# An antibody Fv against a RelE/StbE family toxin

The target is a RelE/StbE family addiction module toxin from Parabacteroides, or possibly one domain of it.

Target sequence: MEIIWTDFAKESVLNLLLFIRKCWGDTIAATAWGNIQKDIALLESFPEIGQVYLANKPLDIVIRELVVNKKNKIYYYIRNDKVYIVMAWDTRTNPKTLKRLLLHFFQINNY

The binder is an antibody Fv with a heavy chain (HC) and a light chain (LC), each numbered sequentially. Residues without a chain label belong to the target.

Starting design: VH: EVQLVESGGGLVQPGGSLRLSCAASGFTISDYSMHWVRQAPGKGLEWVASINFQLGFTSYADSVKGRFTISADTSKNTAYLQMNSLRAEDTAVYYCARAPGPFDKKSGKMLPAYFDYWGQGTLVTVSS VL: DIQMTQSPSSLSASVGDRVTITCRASQSISSYLAWYQQKPGKAPKLLIYSASTLQSGVPSRFSGSRSGTDFTLTISSLQPEDFATYYCQQSIQFPWTFGQGTKVEIK

The two are predicted to dock like this:
Amino acid sequence: MEIIWTDFAKESVLNLLLFIRKCWGDTIAATAWGNIQKDIALLESFPEIGQVYLANKPLDIVIRELVVNKKNKIYYYIRNDKVYIVMAWDTRTNPKTLKRLLLHFFQINNY
Amino acid sequence: EVQLVESGGGLVQPGGSLRLSCAASGFTISDYSMHWVRQAPGKGLEWVASINFQLGFTSYADSVKGRFTISADTSKNTAYLQMNSLRAEDTAVYYCARAPGPFDKKSGKMLPAYFDYWGQGTLVTVSS
Amino acid sequence: DIQMTQSPSSLSASVGDRVTITCRASQSISSYLAWYQQKPGKAPKLLIYSASTLQSGVPSRFSGSRSGTDFTLTISSLQPEDFATYYCQQSIQFPWTFGQGTKVEIK
């Protein structure tokens, strides 16, 4: 199954890696990036491996989460036999902000 | 007409220092990642260091970590490798290479890093 | 670190032969594998990226395939200019690593 990176996902991964680099240096940021790539690659063969985070039946949305780097999560959905990466997230940040950003993404992209 | 031209190689004694340059033309280095790969005489290829402008970090092989520093001057479209505390095992031809950024502008797909263009190489010999 | 093991380390073949070179990764690398050709005294040249995608300007006799962690470079009909050393390289995780190389010699 094809993996599609949304613009929001690209920006959020870059912001996450910048945060990791500032806190723990380049080596840890480079390792985190490698782990993100490895774990997202699993979605090619196992697109439903992430647990359901949020389902919205009226909008036909099922958002799944994949744990990476122990403290990070990748949020994605499956549509038309493709996996769409929506956002990378650090679990130590505000969960109300997470839900708001995810719902905003789907409103903008006419989901 | 993408070109990468290395310079700065030569003979240096153990413990010495040397700075390699990689002048790029035909593309803007900040749109890519830049890398150093070396090859000891009669041996295979060894990745040495990378600088990724999109991801914002550098990375090094364990064999050079703490001794070598990759950097760039984007106004000169040039990447550098500062090599300090040189050892005999650092003797090699040093190639600079570019790789695409991780995200394809058109399709939105993530691209694996691969070295699509290489320079001619510059020889570094570390000998007493 | 991810080790890349090439096989064979060298081979002799005749012009027109089908040549197969394999590369095994010590762990999953998805399709983050490239193949390079290097002639004596020259820089490496990219042949194949993403395991199976032919680089622009590379002859169609070159092809790549993946089966799990096993990767294959195939030259369907060896030509005199294909006499070189071939390297695989993974790019999923630092340190990026190359196979030890496969030297292709004319019989």

The site combines a strand carrying I4 and W5, the nearby loop residue E2, and helical surfaces that include K10, R21, D26, A30, W33, Q37 and K38. At the start, CDR-H2 lies against R21 and residues from D26 to W33, CDR-H3 reaches E2, W5, K10, W33 and Q37, and the LC meets A30, Q37 and K38.

All structures and binding effects here are computed estimates, which only experiment could confirm. Each trial is compared with the baseline, the best design up to that point.

## Trial 1: HC L55→Q + HC K109→R

The predicted effect of HC L55→Q + HC K109→R is strongly unfavorable. In the baseline, HC L55 rests against W33 and HC K109 forms a salt bridge with E2, but the variant has no reliable placement. Arginine keeps the charge while glutamine makes a nonpolar contact polar, so the latter is the more obvious suspect, though neither is tested alone.

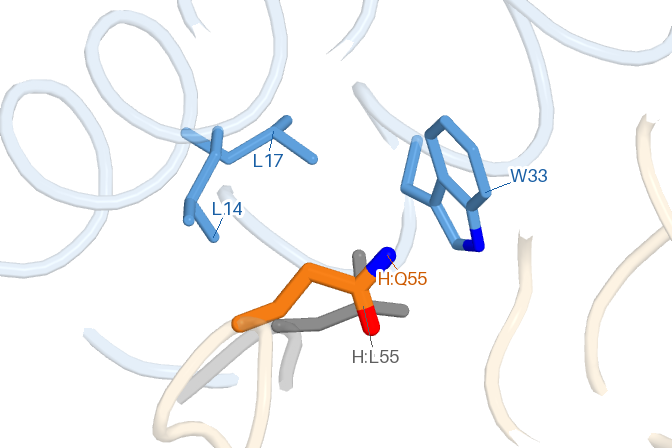
HC L55→Q near target L14, L17 and W33, with the old side chain gray, the new one orange and target residues blue. Throughout, dashed lines are the polar contacts of just the one model drawn; the text goes by what most predictions agree on, which may be fewer bonds.

## Trial 2: HC A113→S

Versus the baseline, the HC A113→S variant is probably an equally good binder. Neither residue holds a steady target contact from this CDR-H3 position. HC F103 loses its contact with W33 at no evident cost, and the change is not kept.

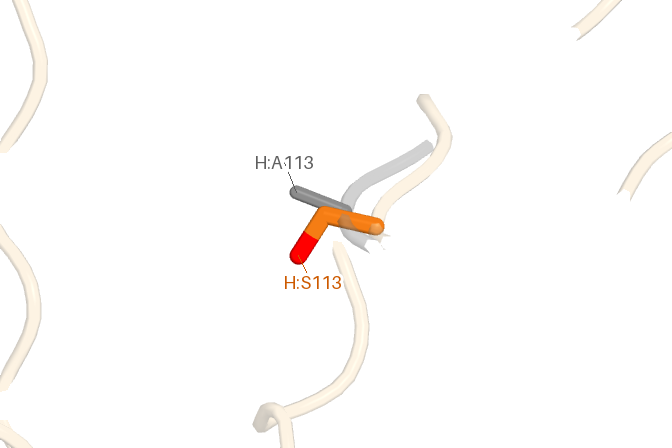
HC A113→S, with no target residue close enough to draw.

## Trial 3: HC F103→Y + LC I92→Q

HC F103→Y + LC I92→Q sharply reduces predicted binding. HC F103 normally lies against W5, K10 and W33, while LC I92 touches Q37 and K38 and hydrogen-bonds to Q37 through its backbone. Both changes add polarity at packing positions, which may explain why no dependable complex emerges.

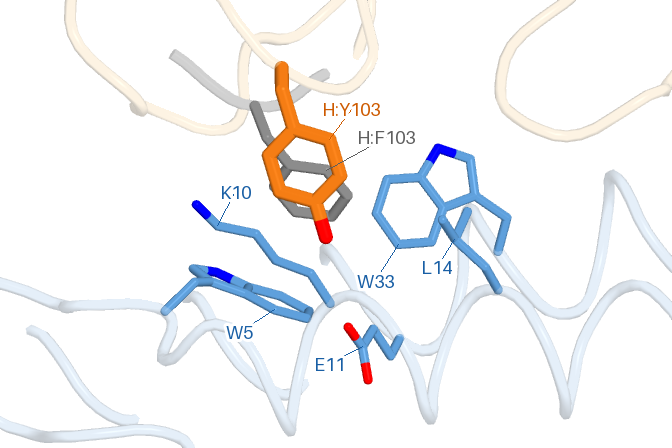
HC F103→Y laid onto the earlier pose, near target W5, K10, E11, L14 and W33.

## Trial 4: HC L55→G + LC F94→Y

With HC L55→G + LC F94→Y in place, the target is predicted to be engaged far worse. Glycine removes the side chain that meets W33, and tyrosine adds a hydroxyl to the CDR-L3 ring that covers A30. Either could unsettle a nonpolar contact, and the binding mode becomes uncertain.

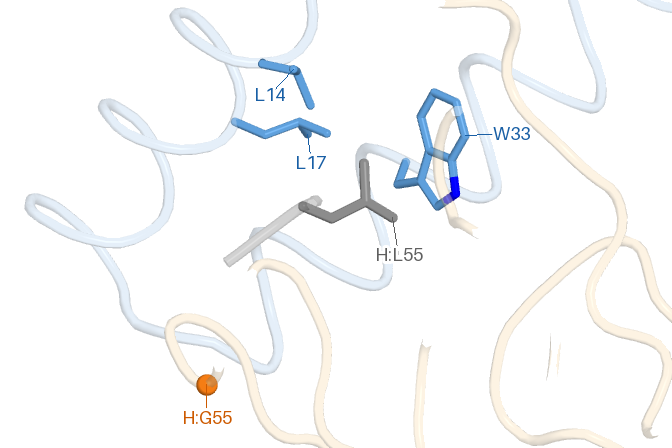
HC L55→G laid onto the earlier pose, near target L14, L17 and W33.

## Trial 5: HC G108→A + LC I92→Y

In silico, HC G108→A + LC I92→Y looks like a major downgrade. HC G108 shares a backbone hydrogen bond with W5, which alanine could in principle keep, while tyrosine puts a larger group beside Q37 and K38. Crowding is possible, but with no trustworthy pose the cause stays open.

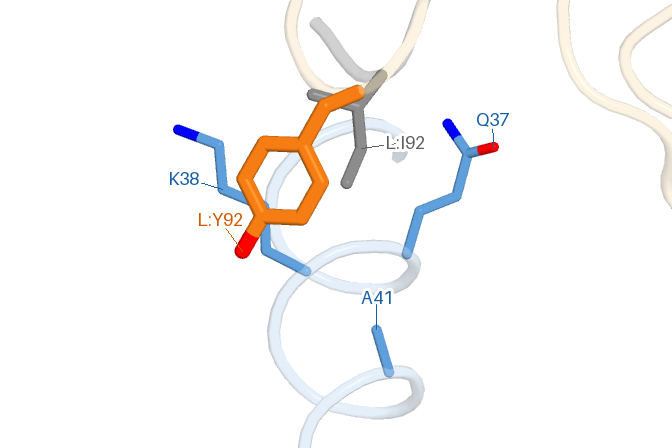
LC I92→Y laid onto the earlier pose, near target Q37, K38 and A41.

## Trial 6: LC S31→N

The LC S31→N variant shows better predicted binding and becomes the baseline. Neither side chain steadily touches the target, but the neighboring LC Y32 gains a hydrogen bond to Q37. The benefit may come indirectly, from an adjustment of CDR-L1.

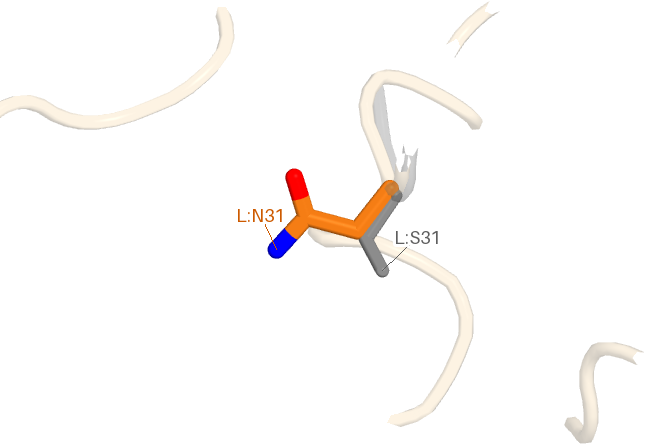
LC S31→N, with no target residue within drawing range.

## Trial 7: HC L55→F + HC K109→I

The computed effect of HC L55→F + HC K109→I is strongly unfavorable. Isoleucine cannot form the salt bridge to E2, and phenylalanine, though nonpolar, may fit poorly in leucine's place against W33. The Fv finds no settled position, and either change could be responsible.

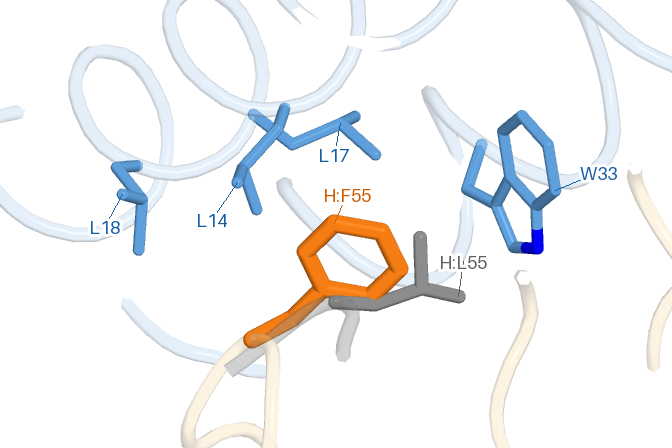
HC L55→F near target L14, L17, L18 and W33.

## Trial 8: HC F103→Q

Versus the baseline, HC F103→Q is predicted to be a much weaker binder. The ring that lies against W5 and K10 gives way to a flexible polar amide, and this alone leaves the pose unresolved. The site appears to need a broad nonpolar surface against the indole and the lysine's hydrocarbon stem.

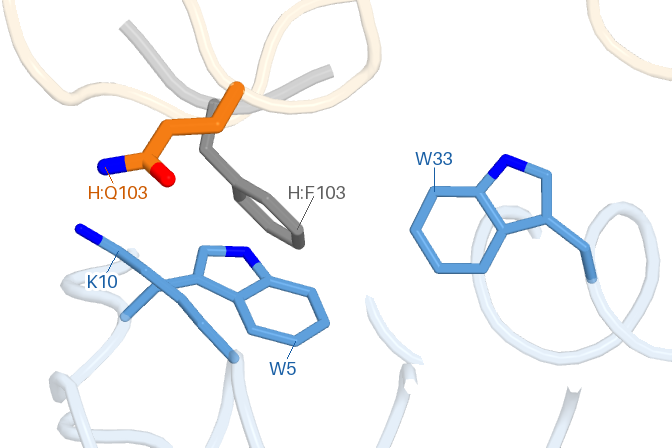
HC F103→Q near target W5, K10 and W33.

## Trial 9: HC G56→M + HC P102→I

HC G56→M + HC P102→I greatly weakens modelled binding. HC G56 hydrogen-bonds to R21 through its backbone, and HC P102 sits against W33; the variant yields no credible arrangement. Glycine permits unusual backbone angles and proline restricts them, so either replacement may distort its loop.

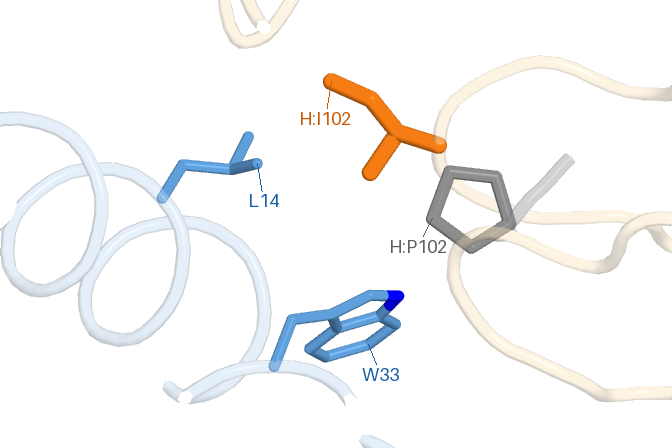
HC P102→I laid onto the earlier pose, near target L14 and W33.

## Trial 10: HC F103→Y + LC S91→D

With HC F103→Y + LC S91→D in place, predicted engagement is worse, and the Fv adopts a different pose. HC Y103 meets A30 instead of W5 and K10. LC S91 only grazes Q37, whereas LC D91 makes a backbone hydrogen bond with R21. These new contacts apparently do not make up for the original arrangement.

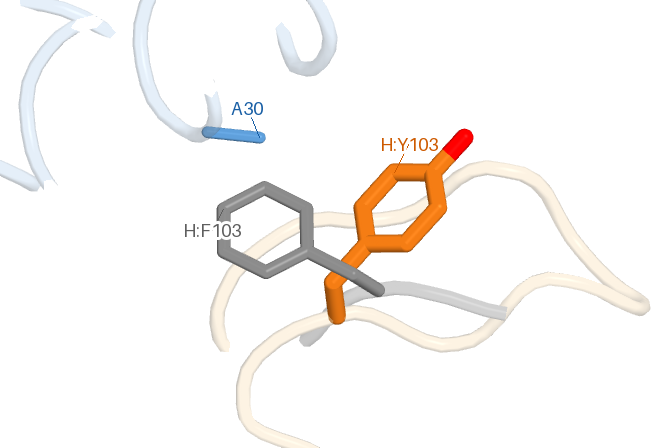
HC F103→Y near target A30, with the old binder laid onto the new pose.

## Trial 11: HC T58→S

In silico, HC T58→S makes no real difference. Threonine forms two hydrogen bonds with D26, and serine retains only the backbone one, suggesting that the side-chain bond adds little. The baseline stays.

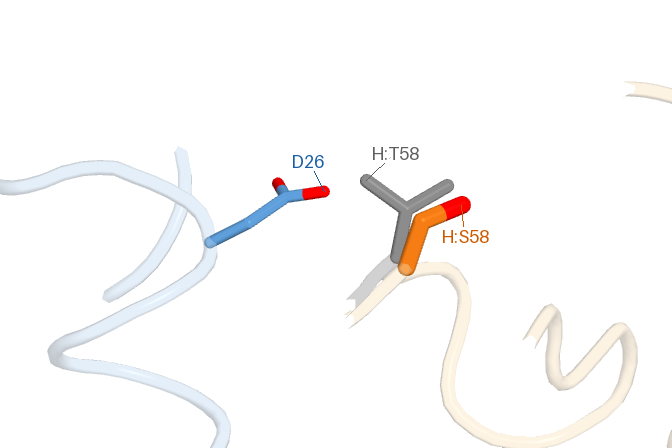
HC T58→S beside target D26.

## Trial 12: HC T58→H + HC F103→D

The HC T58→H + HC F103→D variant shows far poorer predicted binding. Histidine keeps both bonds to D26, but aspartate holds no steady contact, even with the positive K10 nearby. HC L55 shifts from W33 to L14, L17 and L18, and HC F57 loses its packing against D26 and W33. Losing the ring is the likelier cause, given trial 8, although histidine may contribute.

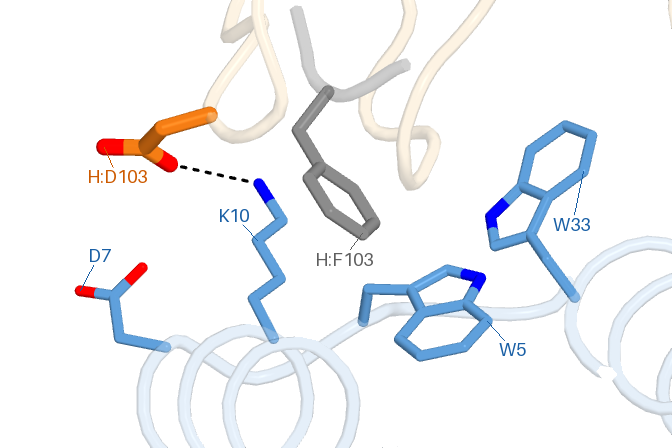
HC F103→D near target W5, D7, K10 and W33.

## Trial 13: HC F57→S + HC T58→S

For HC F57→S + HC T58→S, the predicted effect is strongly unfavorable. HC F57 spans D26, A29, A30 and W33, a surface serine is too small to cover, and no convincing complex remains. Since HC T58→S alone is neutral, the loss points to the missing ring.

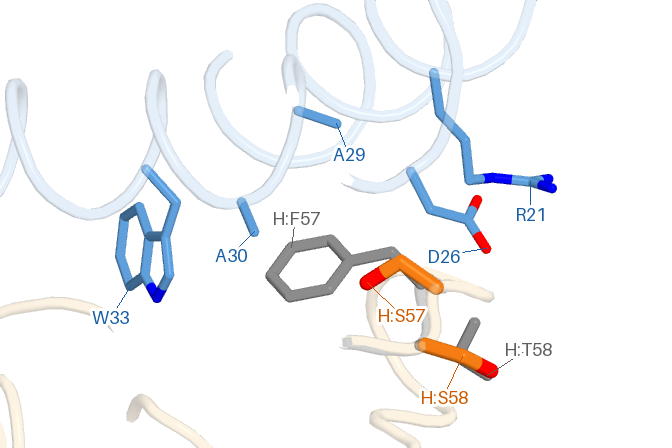
HC F57→S + HC T58→S near target R21, D26, A29, A30 and W33.

## Trial 14: HC T58→S + HC G108→D

Versus the baseline, HC T58→S + HC G108→D is probably the stronger binder, and both changes are carried forward. In the baseline, HC G108 has a backbone hydrogen bond to K10; HC D108 instead touches I4 and pairs backbone to backbone with W5. HC D104 and HC S107 gain backbone bonds to K10, and HC Q54 reaches L14, while LC Y32 loses its hydrogen bond to Q37.

HC S58 again keeps only the backbone bond to D26. As that change is neutral alone, aspartate probably supplies the gain, perhaps by seating CDR-H3 along the strand, since it forms no salt bridge.

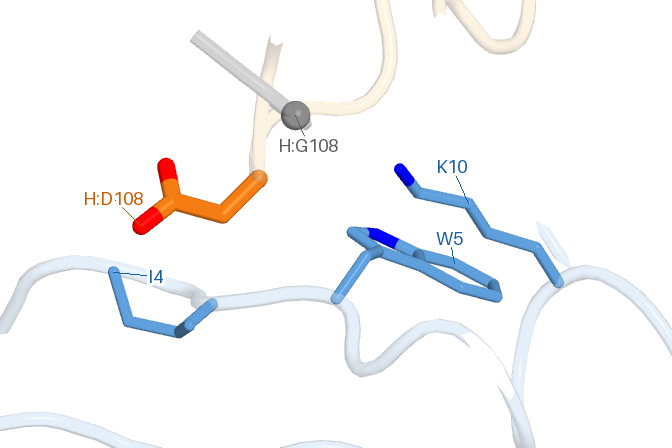
HC G108→D near target I4, W5 and K10.

## Trial 15: HC N52→S + HC G101→E

HC N52→S + HC G101→E boosts predicted binding, and the pair joins the baseline. Neither position, in CDR-H2 and CDR-H3 respectively, steadily touches the target before or after. The contacts do not explain the gain, and neither change can be credited alone.

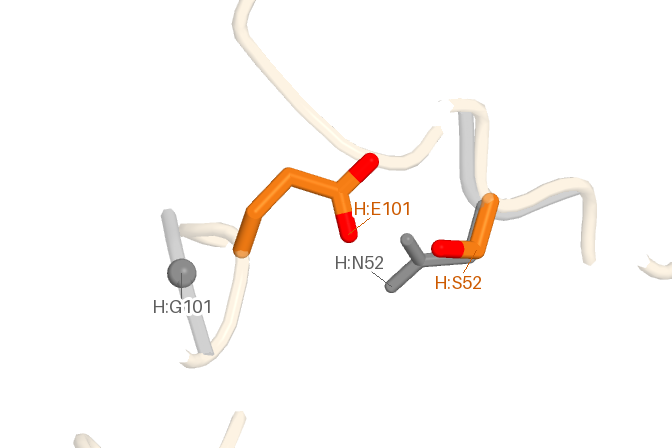
HC N52→S + HC G101→E, with no target residue near enough to show.

## Trial 16: HC S58→T

With HC S58→T in place, the target is predicted to be engaged about as well as by the baseline. The second hydrogen bond to D26 returns without clear benefit, mirroring trial 11. Serine stays.

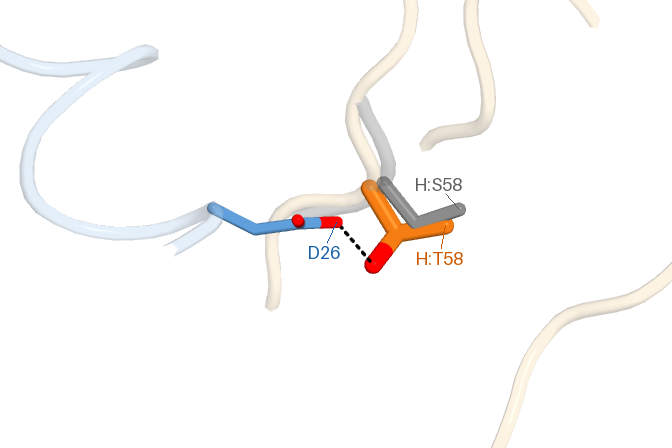
HC S58→T beside target D26.

## Trial 17: HC L55→I

In silico, HC L55→I looks like a downgrade and is not kept. Isoleucine retains W33 and adds L17, while HC M110 gains a contact with Q37, so lost contacts do not explain the result. Branching next to the backbone may suit this loop less well than leucine's shape.

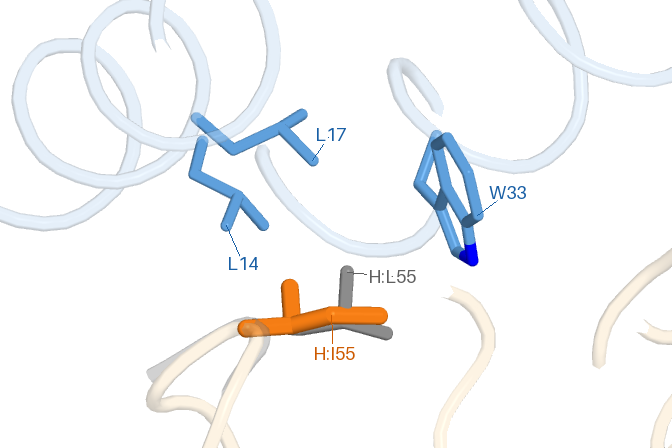
HC L55→I near target L14, L17 and W33.

## The resulting design

The best design is the one from trial 15, carrying HC N52→S + HC T58→S + HC G101→E + HC G108→D + LC S31→N. Its interface is modelled with confidence, and its predicted binding is far better than at the start.

Final design: VH: EVQLVESGGGLVQPGGSLRLSCAASGFTISDYSMHWVRQAPGKGLEWVASISFQLGFSSYADSVKGRFTISADTSKNTAYLQMNSLRAEDTAVYYCARAPEPFDKKSDKMLPAYFDYWGQGTLVTVSS VL: DIQMTQSPSSLSASVGDRVTITCRASQSISNYLAWYQQKPGKAPKLLIYSASTLQSGVPSRFSGSRSGTDFTLTISSLQPEDFATYYCQQSIQFPWTFGQGTKVEIK

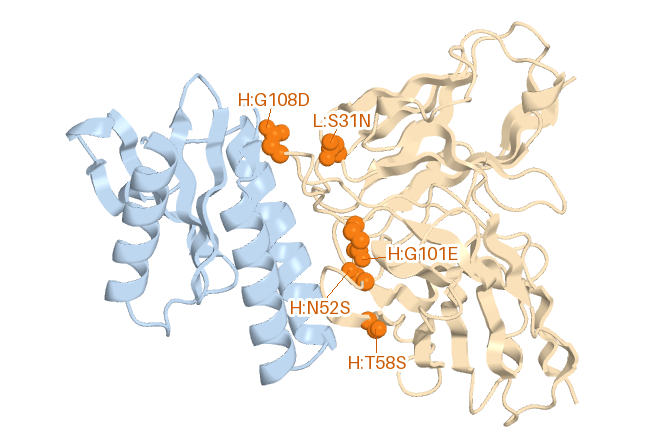
The final complex, with the target pale blue, the binder pale orange and side chains that differ from the start as orange spheres.

## What this target wants from a binder

The predictions favor a nonpolar core around W33 and W5. Phenylalanine at HC 103, which finally touches W5, K10, V13, L14 and W33, and at HC 57, over A29 and A30, has the clearest support. Leucine is preferred to every alternative tried at HC 55, though only isoleucine is tested alone. HC P102 and HC M110 complete the packing on W33.

Around this core, the favored design relies on backbone hydrogen bonds: HC G56 to R21, HC S58 to D26, HC D104 and HC S107 to K10, and HC D108 to W5. Serine and threonine serve about equally at HC 58. HC K109 supplies a positive charge for E2, LC F94 covers A30, and LC Q27, Y32, I92 and Q93 meet Q37 and K38, although their individual importance is not isolated.

The predictions argue against making the core rings smaller or more polar, and against assuming that an extra contact means tighter binding. They also favor exploring loop positions that have no steady target contact, where some of the gains arise.